The target is a bacterial GCN5-related N-acetyltransferase, possibly just one domain of it: MSSSPPDIREIDPSERERVIPILLLAEPSERSLRWSLDHLSDAVYAMSRDGRPVGAATVRWAGDPCEIVELGVAESEQGQGLGKRFVAWLLDEARRRGKRAMEVGTPNASLDNIAFYQRIGSHRYARSASSANSS

The starting design is a 68-residue minibinder: MVSRRLARILAARLARERGLAELLPPVPGSTRIDYERGEVTVTPPHDDADLPPEARALIREAHEAIAA

Co-folded model of the target and the binder:
């Protein structure tokens, strides 16, 4: 059924409603989410399988660091590594854009998230004993 | 019903724009991936109540901007 790999594309503002339900998984306050789409991000991405959105992310490229503000995966598609694939793609895109750093905002970060980000930054990593780097 | 996470993101951006970046730590639980240094840094949780009054005022300003 879903044998083709999903594709990731930036979507136009006119298409944003298609991904609101997915983005609400990342930011449950709809008022705040819609405000962030208008004011905190400059690009919205959809991960789609056969034209059907299965993931969504909002990004601000214009910052230093650039930022992933929201990222969600449809509930029916969770547990398949799609979120990690989406983040990896966005980090590669940041590198292609010449960004020096990216911030990924996850309130209440889990140990799984920490290990995941360390793996995808594998060329260099923060020292194992780092107290929070104040920079 | 303003998201605290988004208010903290906005507050950090306001601080940077005003030359006050050192006033606020990075967003709690956020991950910074630094390509130039090859480093990944995770900001630990902290309570905003532990921040200086000027930092808390900036976070309040961000909350109000989102709520408006």
């Amino acid at each position: 059924m879903s044998s083709s790999p999903p594709d990731i594309r930036e979507i136009d503002p006119s298409e944003r409603e298609r991904v609101i339900p997915i983005l609400l998984l990342a930011e449950p306050s709809e008022r705040s989410l819609r405000w962030s789409l208008d004011h905190l991000s400059d690009a919205v991405y959809a991960m789609s399988r056969d034209g059907r959105p299965v993931g969504a992310a909002t990004v601000r490229w214009a910052g230093d660091p650039c930022e992933i503000v929201e990222l969600g995966v449809a509930e029916s598609e969770q547990g398949q590594g799609l979120g990690k694939r989406f983040v990896a793609w966005l980090l590669d895109e940041a590198r292609r854009r010449g960004k020096r750093a990216m911030e990924v905002g996850t309130p209440n970060a889990s140990l799984d998230n920490i290990a995941f980000y360390q793996r995808i930054g594998s060329h260099r990593y923060a020292r194992s004993a780092s107290s929070a780097n104040s920079s | 019903m303003v998201s605290r996470r988004l208010a903290r993101i906005l507050a950090a951006r306001l601080a940077r724009e005003r030359g006050l970046a050192e006033l606020l730590p990075p967003v709690p639980g956020s991950t910074r991936i630094d390509y130039e240094r090859g480093e990944v840094t995770v900001t630990p949780p902290h309570d905003d109540a532990d921040l200086p009054p000027e930092a808390r005022a900036l976070i309040r300003e961000a909350h109000e901007a989102i709520a408006a």

The site has two parts. In one, the binder's first helix lies across the target's Trp35 and Leu40, with the acidic Glu27, Glu67 and Glu70 nearby. In the other, a binder strand and the loop after it pair with the target's backbone from Arg100 to Val104, beside target Leu91 and Tyr117. All the structures and binding effects here are computed predictions, not measurements. Each step mutates the running best, initially the starting design.

Step 1 combines p.Leu6Tyr, p.Arg13Asp, p.Thr31Val and p.Tyr35Gln, for a large predicted loss. The binder's Asp13 pairs with target Arg60, but gives up arginine's salt bridge to Glu67 and its hydrogen bond to the Leu40 backbone. Binder Gln35 keeps tyrosine's hydrogen bonds without its broad packing around target Ala94 and Arg95. These losses may outweigh the new bonds from binder Tyr6 to target Ser36 and Glu70.

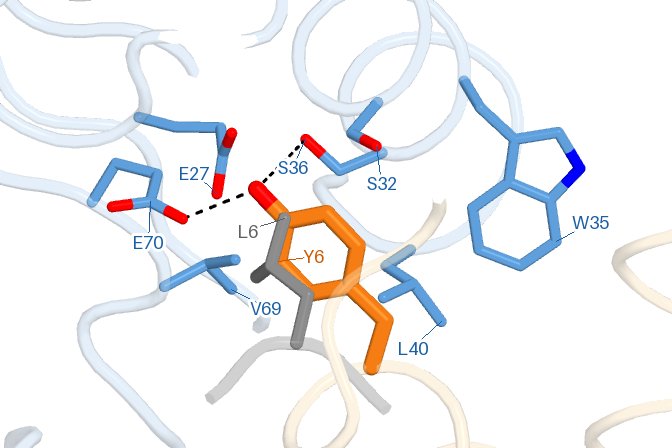
The p.Leu6Tyr mutation, with the old side chain in gray, the new one in orange, and target residues including Ser36, Leu40 and Glu70 in blue. Here and below, any dashes link polar atoms that lie close in one sampled model; the text goes by what most predictions agree on, which may be fewer bonds.

Step 2 makes p.Arg37Leu, p.Glu39Ile and p.Pro44Asp, and predicted binding is weaker. None of these positions touches the target consistently, before or after. Binder Arg5 slips away from target Pro107, but the contacts offer no clear explanation.

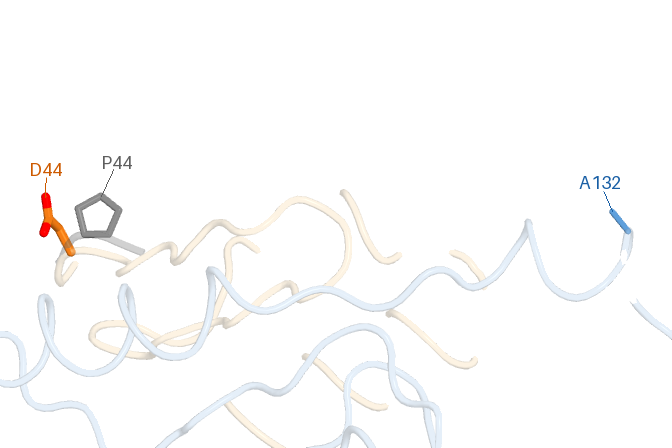
The p.Pro44Asp mutation, with target Ala132.

With p.Arg37Ile, p.Glu39Tyr and p.Ile66Val, step 3 scores far below the running best. The smaller Val66 still rests on target Trp35, binder positions 37 and 39 stay out of contact, and binder Arg5 again leaves target Pro107. Such modest changes do not account for the size of the drop.

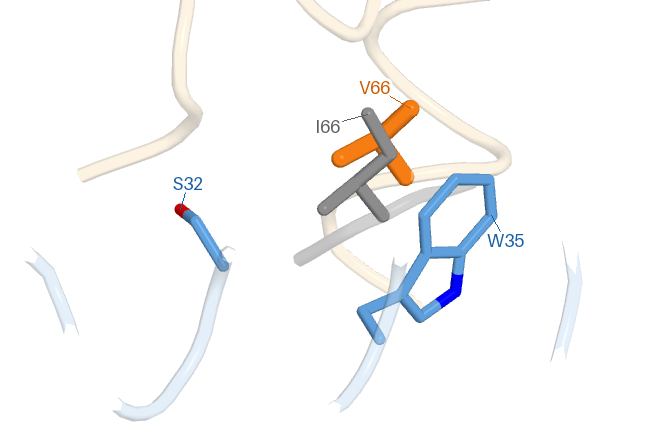
The p.Ile66Val mutation beside target Ser32 and Trp35.

Step 4 brings p.Pro28Thr, p.Glu36Asn, p.Thr41Ile and p.Ala65Glu, and predicted affinity is lower. Binder Asn36 and Glu65 settle against target Arg100 and Trp35 respectively, which their predecessors only grazed, while the other two positions stay clear. The added contact does not pay off, for no obvious reason.

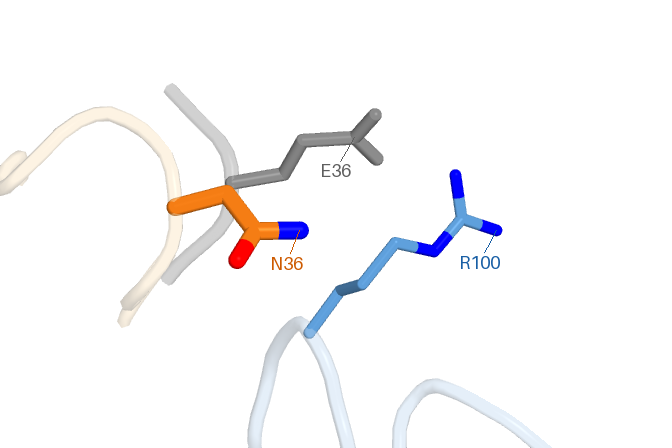
The p.Glu36Asn mutation next to target Arg100.

Step 5, p.Arg13Trp with p.Arg37Glu, is predicted to be damaging. The tryptophan lies against target Arg60, Ala62 and Gly63, and offers Glu67 a hydrogen bond in place of a salt bridge. Target Leu40 loses contact with binder positions 6, 10 and 13, which suggests that the bulky ring disturbs how the helix sits. Binder Glu37 only brushes the target.

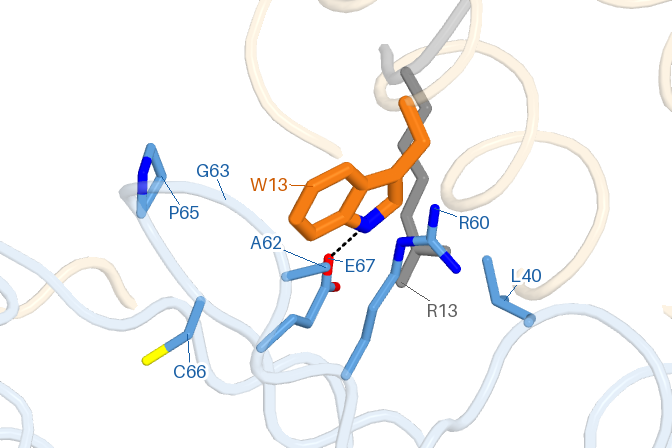
The p.Arg13Trp mutation among target Leu40, Arg60, Ala62 and Glu67.

Step 6 introduces p.Arg5Gln, p.Leu6Ala, p.Thr31Tyr and p.Gly38Asp, and predicted binding is much weaker. The variant cannot be placed reliably on the target, so only the old contacts are informative. In the running best, Arg5 bridges target Glu27 and Glu70, while Leu6 nestles against target Ser36 and Leu40. Removing both the charge and the bulk plausibly loosens this end of the helix.

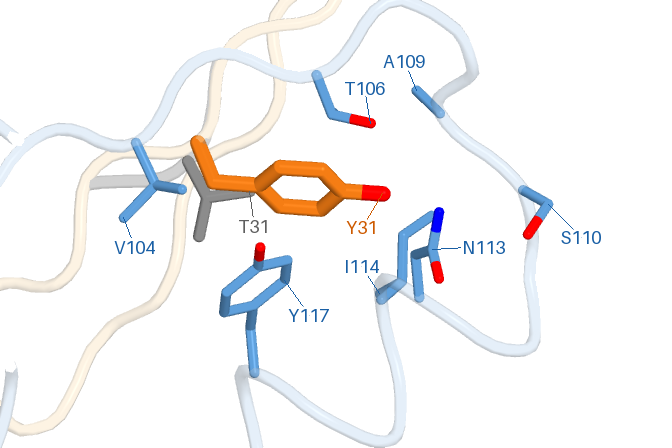
The p.Thr31Tyr mutation with target Val104, Ile114 and Tyr117.

Step 7 combines p.Arg32Tyr, p.Ile33Val and p.Val42Tyr, for a predicted gain. Binder position 32 moves from target Glu103 to Pro65 and Ala101, nonpolar surfaces that can suit a ring. Binder Val33 preserves the packing with target Leu91 and the backbone pairing with Met102, while binder Tyr42 loses valine's contact with target Ile114. No single mutation can take the credit, and all three enter the running best.

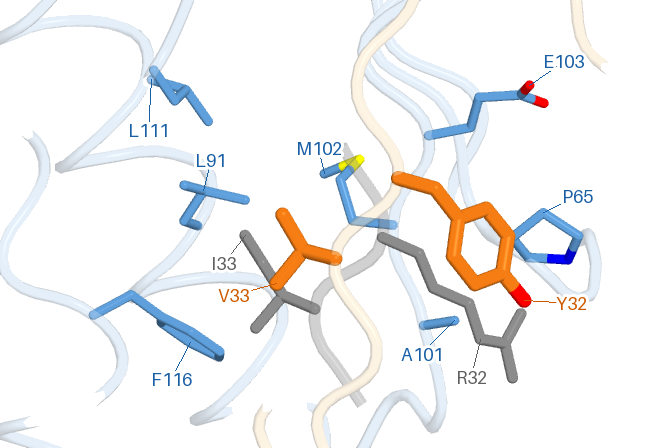
The p.Ile33Val and p.Arg32Tyr mutations with target Pro65, Leu91, Ala101 and Glu103.

In step 8, p.Glu39Ser and p.Val40Ala are predicted to be tolerated, with no real change. Binder Ala40 still reaches target Tyr117 and also meets Gln118, so a methyl group may be enough in this setting. Binder Ser39 only skims target Gly121. Neither mutation is kept.

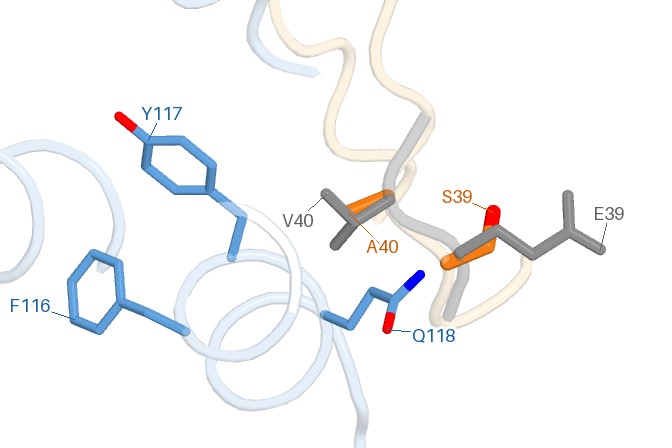
The p.Val40Ala and p.Glu39Ser mutations near target Tyr117 and Gln118.

Step 9 makes p.Val27Ala, p.Tyr32Arg and p.Val40Ile, and scores about level with the running best, which stays in place. Binder Arg32 returns to target Glu103, position 40 trades target Tyr117 for Ile120, and position 27 loses its faint contacts. The tyrosine at binder position 32 therefore looks dispensable, unless the other mutations compensate.

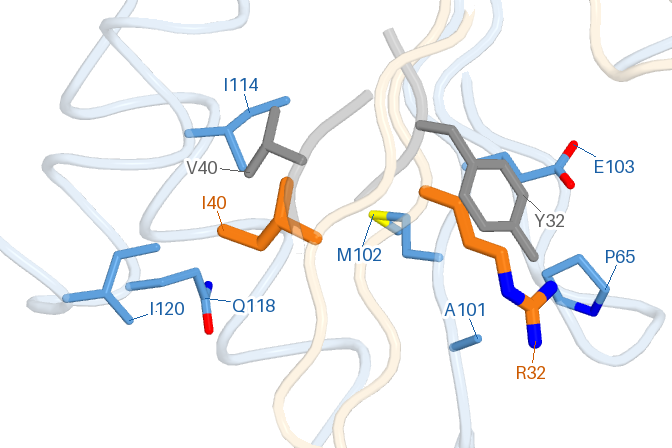
The p.Tyr32Arg and p.Val40Ile mutations with target Pro65, Glu103 and Ile120.

Step 10 tries p.Ser30Ala, p.Glu36Lys and p.Val40Ala, and predicted affinity is lower. Binder Glu36 lies against target Arg100, whereas lysine hardly reaches it, as might be expected of two positive charges. Binder Ala30 stays on target Glu103, but this time Ala40 loses its hold on the target. Since that alanine is tolerated in step 8, the charge reversal is a reasonable suspect.

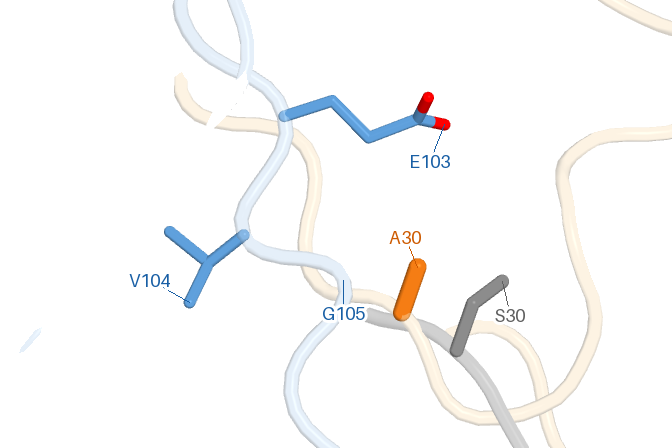
The p.Ser30Ala mutation alongside target Glu103, Val104 and Gly105.

Step 11 brings p.Ser3Gln, p.Arg5Leu and p.Arg13Val, and the predicted loss is large. Binder Leu5 finds target Pro107, and Val13 still touches target Leu40 and Arg60, but neither can form the arginines' salt bridges to Glu27, Glu70 and Glu67. The hydrogen bonds from binder positions 1 and 3 vanish too. Nonpolar packing seems a poor substitute along this acidic stretch.

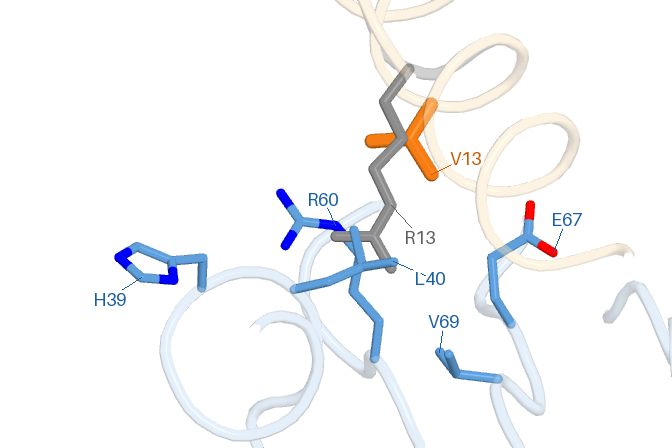
The p.Arg13Val mutation among target Leu40, Arg60 and Glu67.

With p.Leu23Tyr, p.Tyr32Arg, p.Ile59Val and p.Ile66Met in step 12, predicted binding is stronger. Binder Met66 takes over the contact with target Trp35, where a flexible, sulfur-containing chain may fit the ring well, and Arg32 moves back to target Glu103. Binder positions 23 and 59 remain off the interface. Elsewhere, binder Ile9 and Tyr42 pick up target Val69 and Ala109, so the benefit could be indirect. All four mutations carry forward.

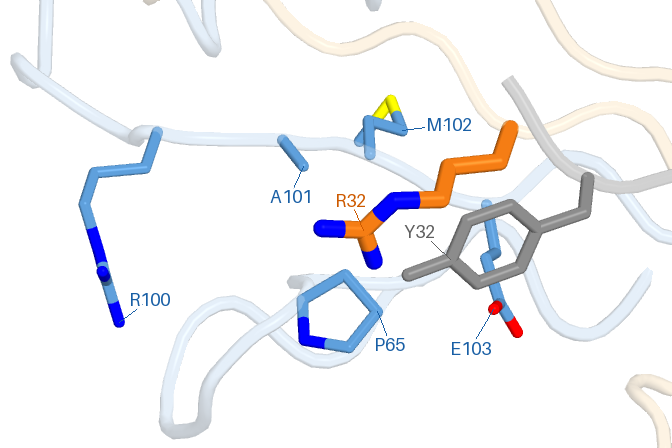
The p.Tyr32Arg mutation with target Pro65, Ala101 and Glu103.

Step 13, made of p.Ser3Arg, p.Arg16Leu and p.Tyr35Glu, is predicted to be severely damaging. No dependable bound arrangement emerges. The mutations remove the side chains that hydrogen-bond to target Glu27, pair with Glu67 and cover the patch around Leu91 and Ala94. Weakening both parts of the site at once may be more than the interface can absorb.

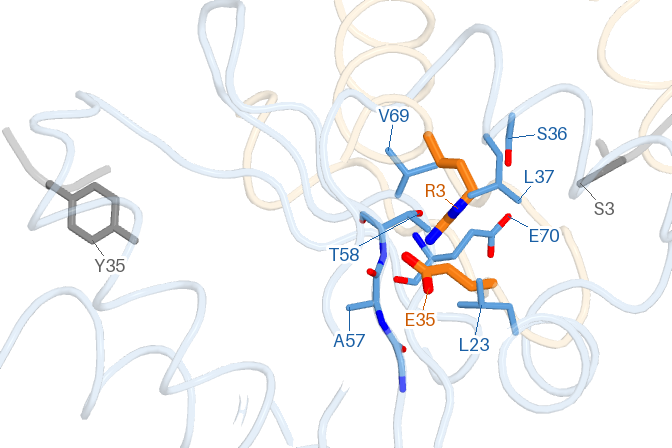
The p.Tyr35Glu and p.Ser3Arg mutations laid onto the earlier design's pose, with target residues including Ser36, Val69 and Glu70.

Step 14 introduces p.Val2Leu, p.Leu6His and p.Thr31Val, leaving predicted affinity essentially unchanged. Binder His6 keeps leucine's packing and adds a hydrogen bond to target Glu70, and Leu2 reaches target Trp35. Binder Val31 pairs with target Val104 through the backbone, just as threonine does. Lost hydrogen bonds at binder Met1 and Ser3 may offset the additions, and the running best stands.

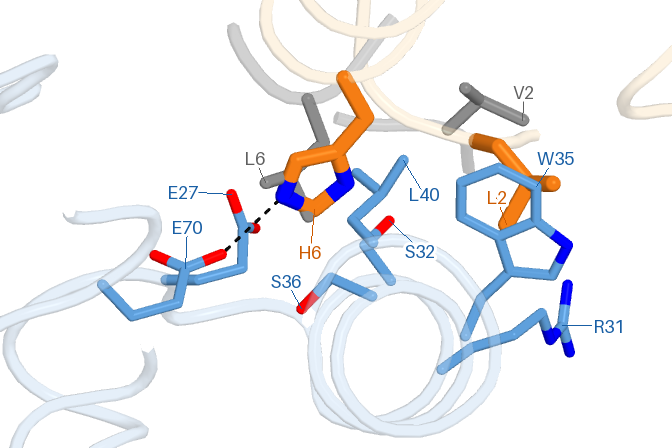
The p.Leu6His and p.Val2Leu mutations with target Trp35, Leu40 and Glu70.

Step 15 makes p.Val2Tyr, p.Arg13His and p.Gly38Ser, and scores far below the running best. Binder Tyr2 gains a hydrogen bond to target Arg31, and Ser38 stays at the fringe. Binder His13, shorter than arginine and mostly neutral, bonds to target Arg60 but lets go of Glu67 and Leu40. Every replacement at position 13 so far loses the same salt bridge and backbone hydrogen bond, which points to them as a likely cause.

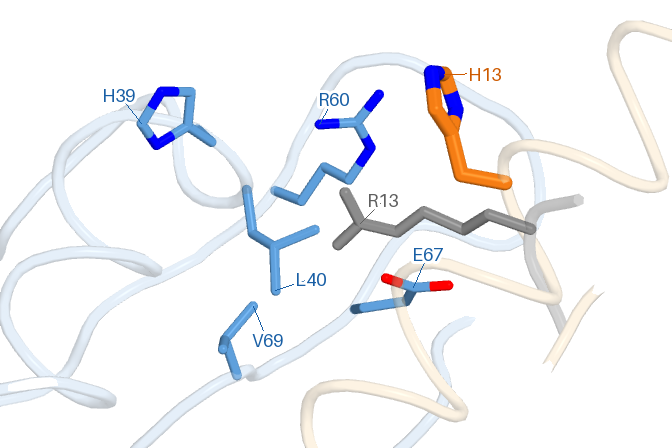
The p.Arg13His mutation among target Leu40, Arg60 and Glu67.

Step 16 combines p.Ile9Pro, p.Arg16Ala, p.Val33Ala and p.Met66Pro, and predicted binding is far weaker. The modelled complex is too uncertain to read. Both prolines fall in binder helices, where they would be expected to disrupt backbone hydrogen bonding. The alanines also remove a salt bridge to target Glu67 and shorten the side chain facing Leu91, so several causes are possible.

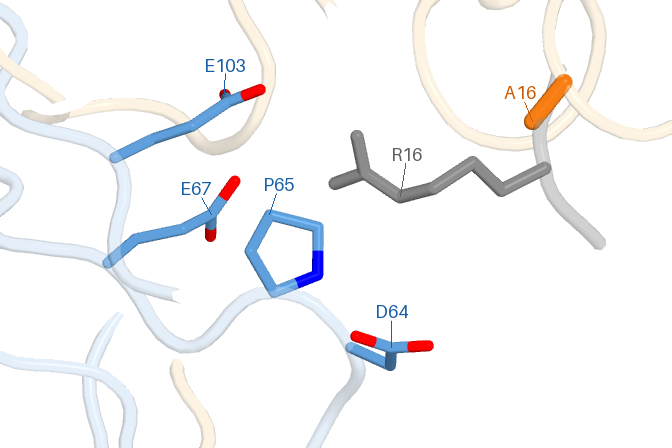
The p.Arg16Ala mutation laid onto the earlier design's pose, with target Pro65, Glu67 and Glu103.

In step 17, p.Thr31Tyr, p.Tyr35Phe, p.Tyr42Arg and p.Met66Ile together are predicted to be neutral, and none is kept. Binder Phe35 loses the hydroxyl's bond to target Leu91 but retains most of the packing, suggesting that the ring matters more. Binder Tyr31 spreads over target Pro107 and Asp112 to Ile114, Arg42 swaps tyrosine's contacts for a salt bridge to target Asp112, and Ile66 stays on target Trp35. Gains and losses may cancel.

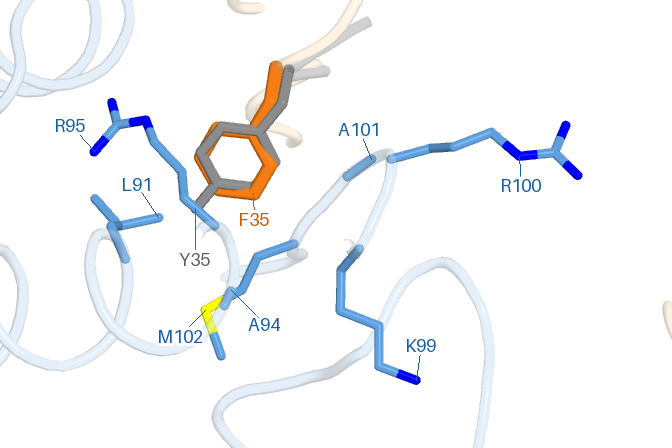
The p.Tyr35Phe mutation against target Leu91, Ala94, Arg95 and Arg100.

Step 18 tries p.Ser3Ala, p.Arg5Lys, p.Ser30Thr and p.Glu36Ile, and predicted affinity is much lower. Binder Lys5 keeps the salt bridge to target Glu70 but misses Glu27 and the Val69 backbone, and binder Ala3 cannot hydrogen-bond to that Glu27 as serine does. Closer packing by binder Thr30 and Ile36 does not rescue the design. Arginine's forked tip can hold several partners at once, which may be why charge alone falls short.

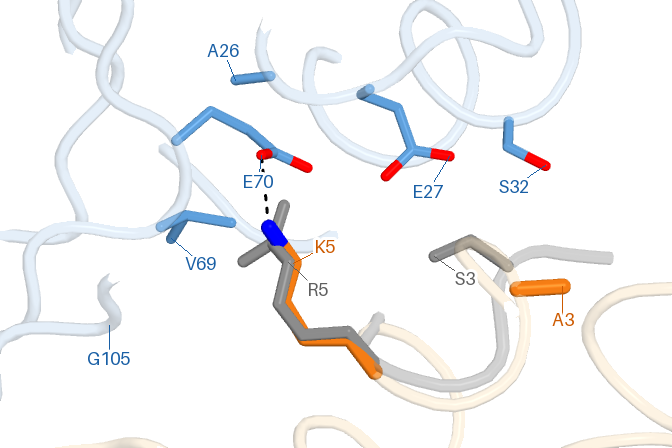
The p.Arg5Lys and p.Ser3Ala mutations with target Glu27, Ser32, Val69 and Glu70.

Step 19 pairs p.Val40Ile with p.Ala55Gly and is predicted to be advantageous, so both join the running best. Binder Ile40 touches target Tyr117 and Gln118 as valine does, perhaps filling the space more snugly, while position 55 stays off the interface. The same isoleucine comes with no net gain in step 9, in different company, so the source of the improvement remains open.

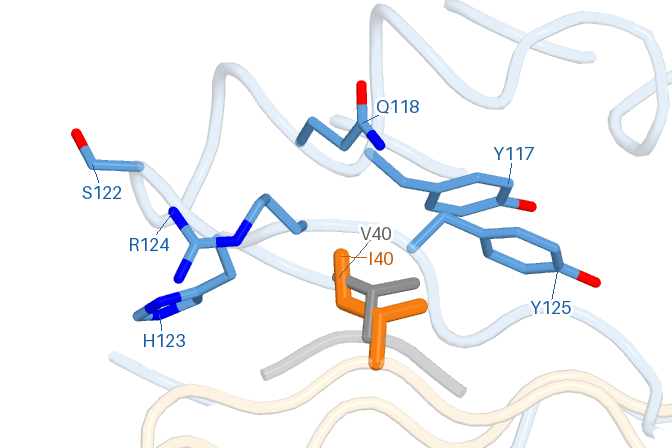
The p.Val40Ile mutation near target Tyr117, Gln118 and Tyr125.

The best design overall is the one from step 19: MVSRRLARILAARLARERGLAEYLPPVPGSTRVDYERGEITYTPPHDDADLPPEGRALVREAHEAMAA

Its predicted binding is far stronger than the starting design's, and its interface is modelled with confidence. It carries p.Ile33Val and p.Val42Tyr from step 7, p.Leu23Tyr, p.Ile59Val and p.Ile66Met from step 12, and p.Val40Ile and p.Ala55Gly from step 19. Binder position 32 is back to its original arginine.

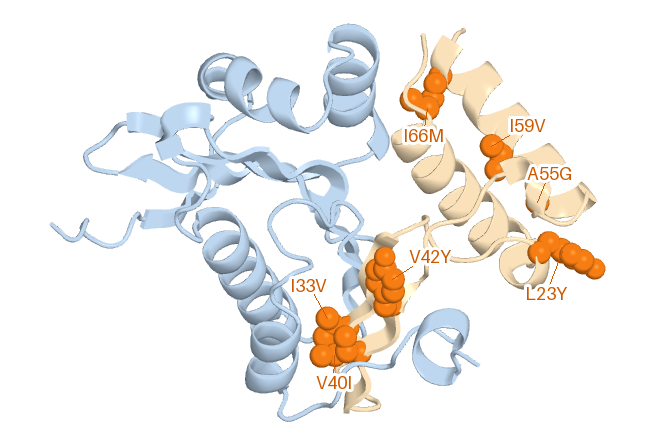
The whole final complex, with the target in pale blue, the binder in pale orange and the side chains that differ from the start as orange spheres.

What this target wants has to be inferred from mutations made in groups. On the binder's first helix, the predictions favor arginines facing the acidic residues: Arg5 for target Glu27 and Glu70, Arg13 for target Glu67 and the Leu40 backbone, and, on weaker evidence, Arg16 for the same Glu67. Just ahead of that helix, they favor the small, hydrogen-bonding Ser3. Binder Leu6, Ile9 and Leu10 supply nonpolar packing around target Trp35, Leu40 and Val69, helped by Met66 from the second helix. Histidine appears acceptable at position 6, and isoleucine at 66.

Along the binder's strands, the predictions favor backbone pairing from positions 31, 33 and 35 to target Val104, Met102 and Arg100. The best design places a branched nonpolar side chain at 33 against target Leu91, an aromatic ring at 35 over target Ala94 and Arg95, glutamate at 36 beside target Arg100, and isoleucine at 40 against target Tyr117 and Gln118. Binder positions 31 and 32 accept quite different side chains.

The predictions argue against replacing the first helix's interface arginines, even with lysine at position 5, and against trading the ring at 35 for a polar chain, reversing the charge at 36 or putting proline in the helices. They favor keeping the existing salt bridges and backbone hydrogen bonds while adjusting the nonpolar side chains around them.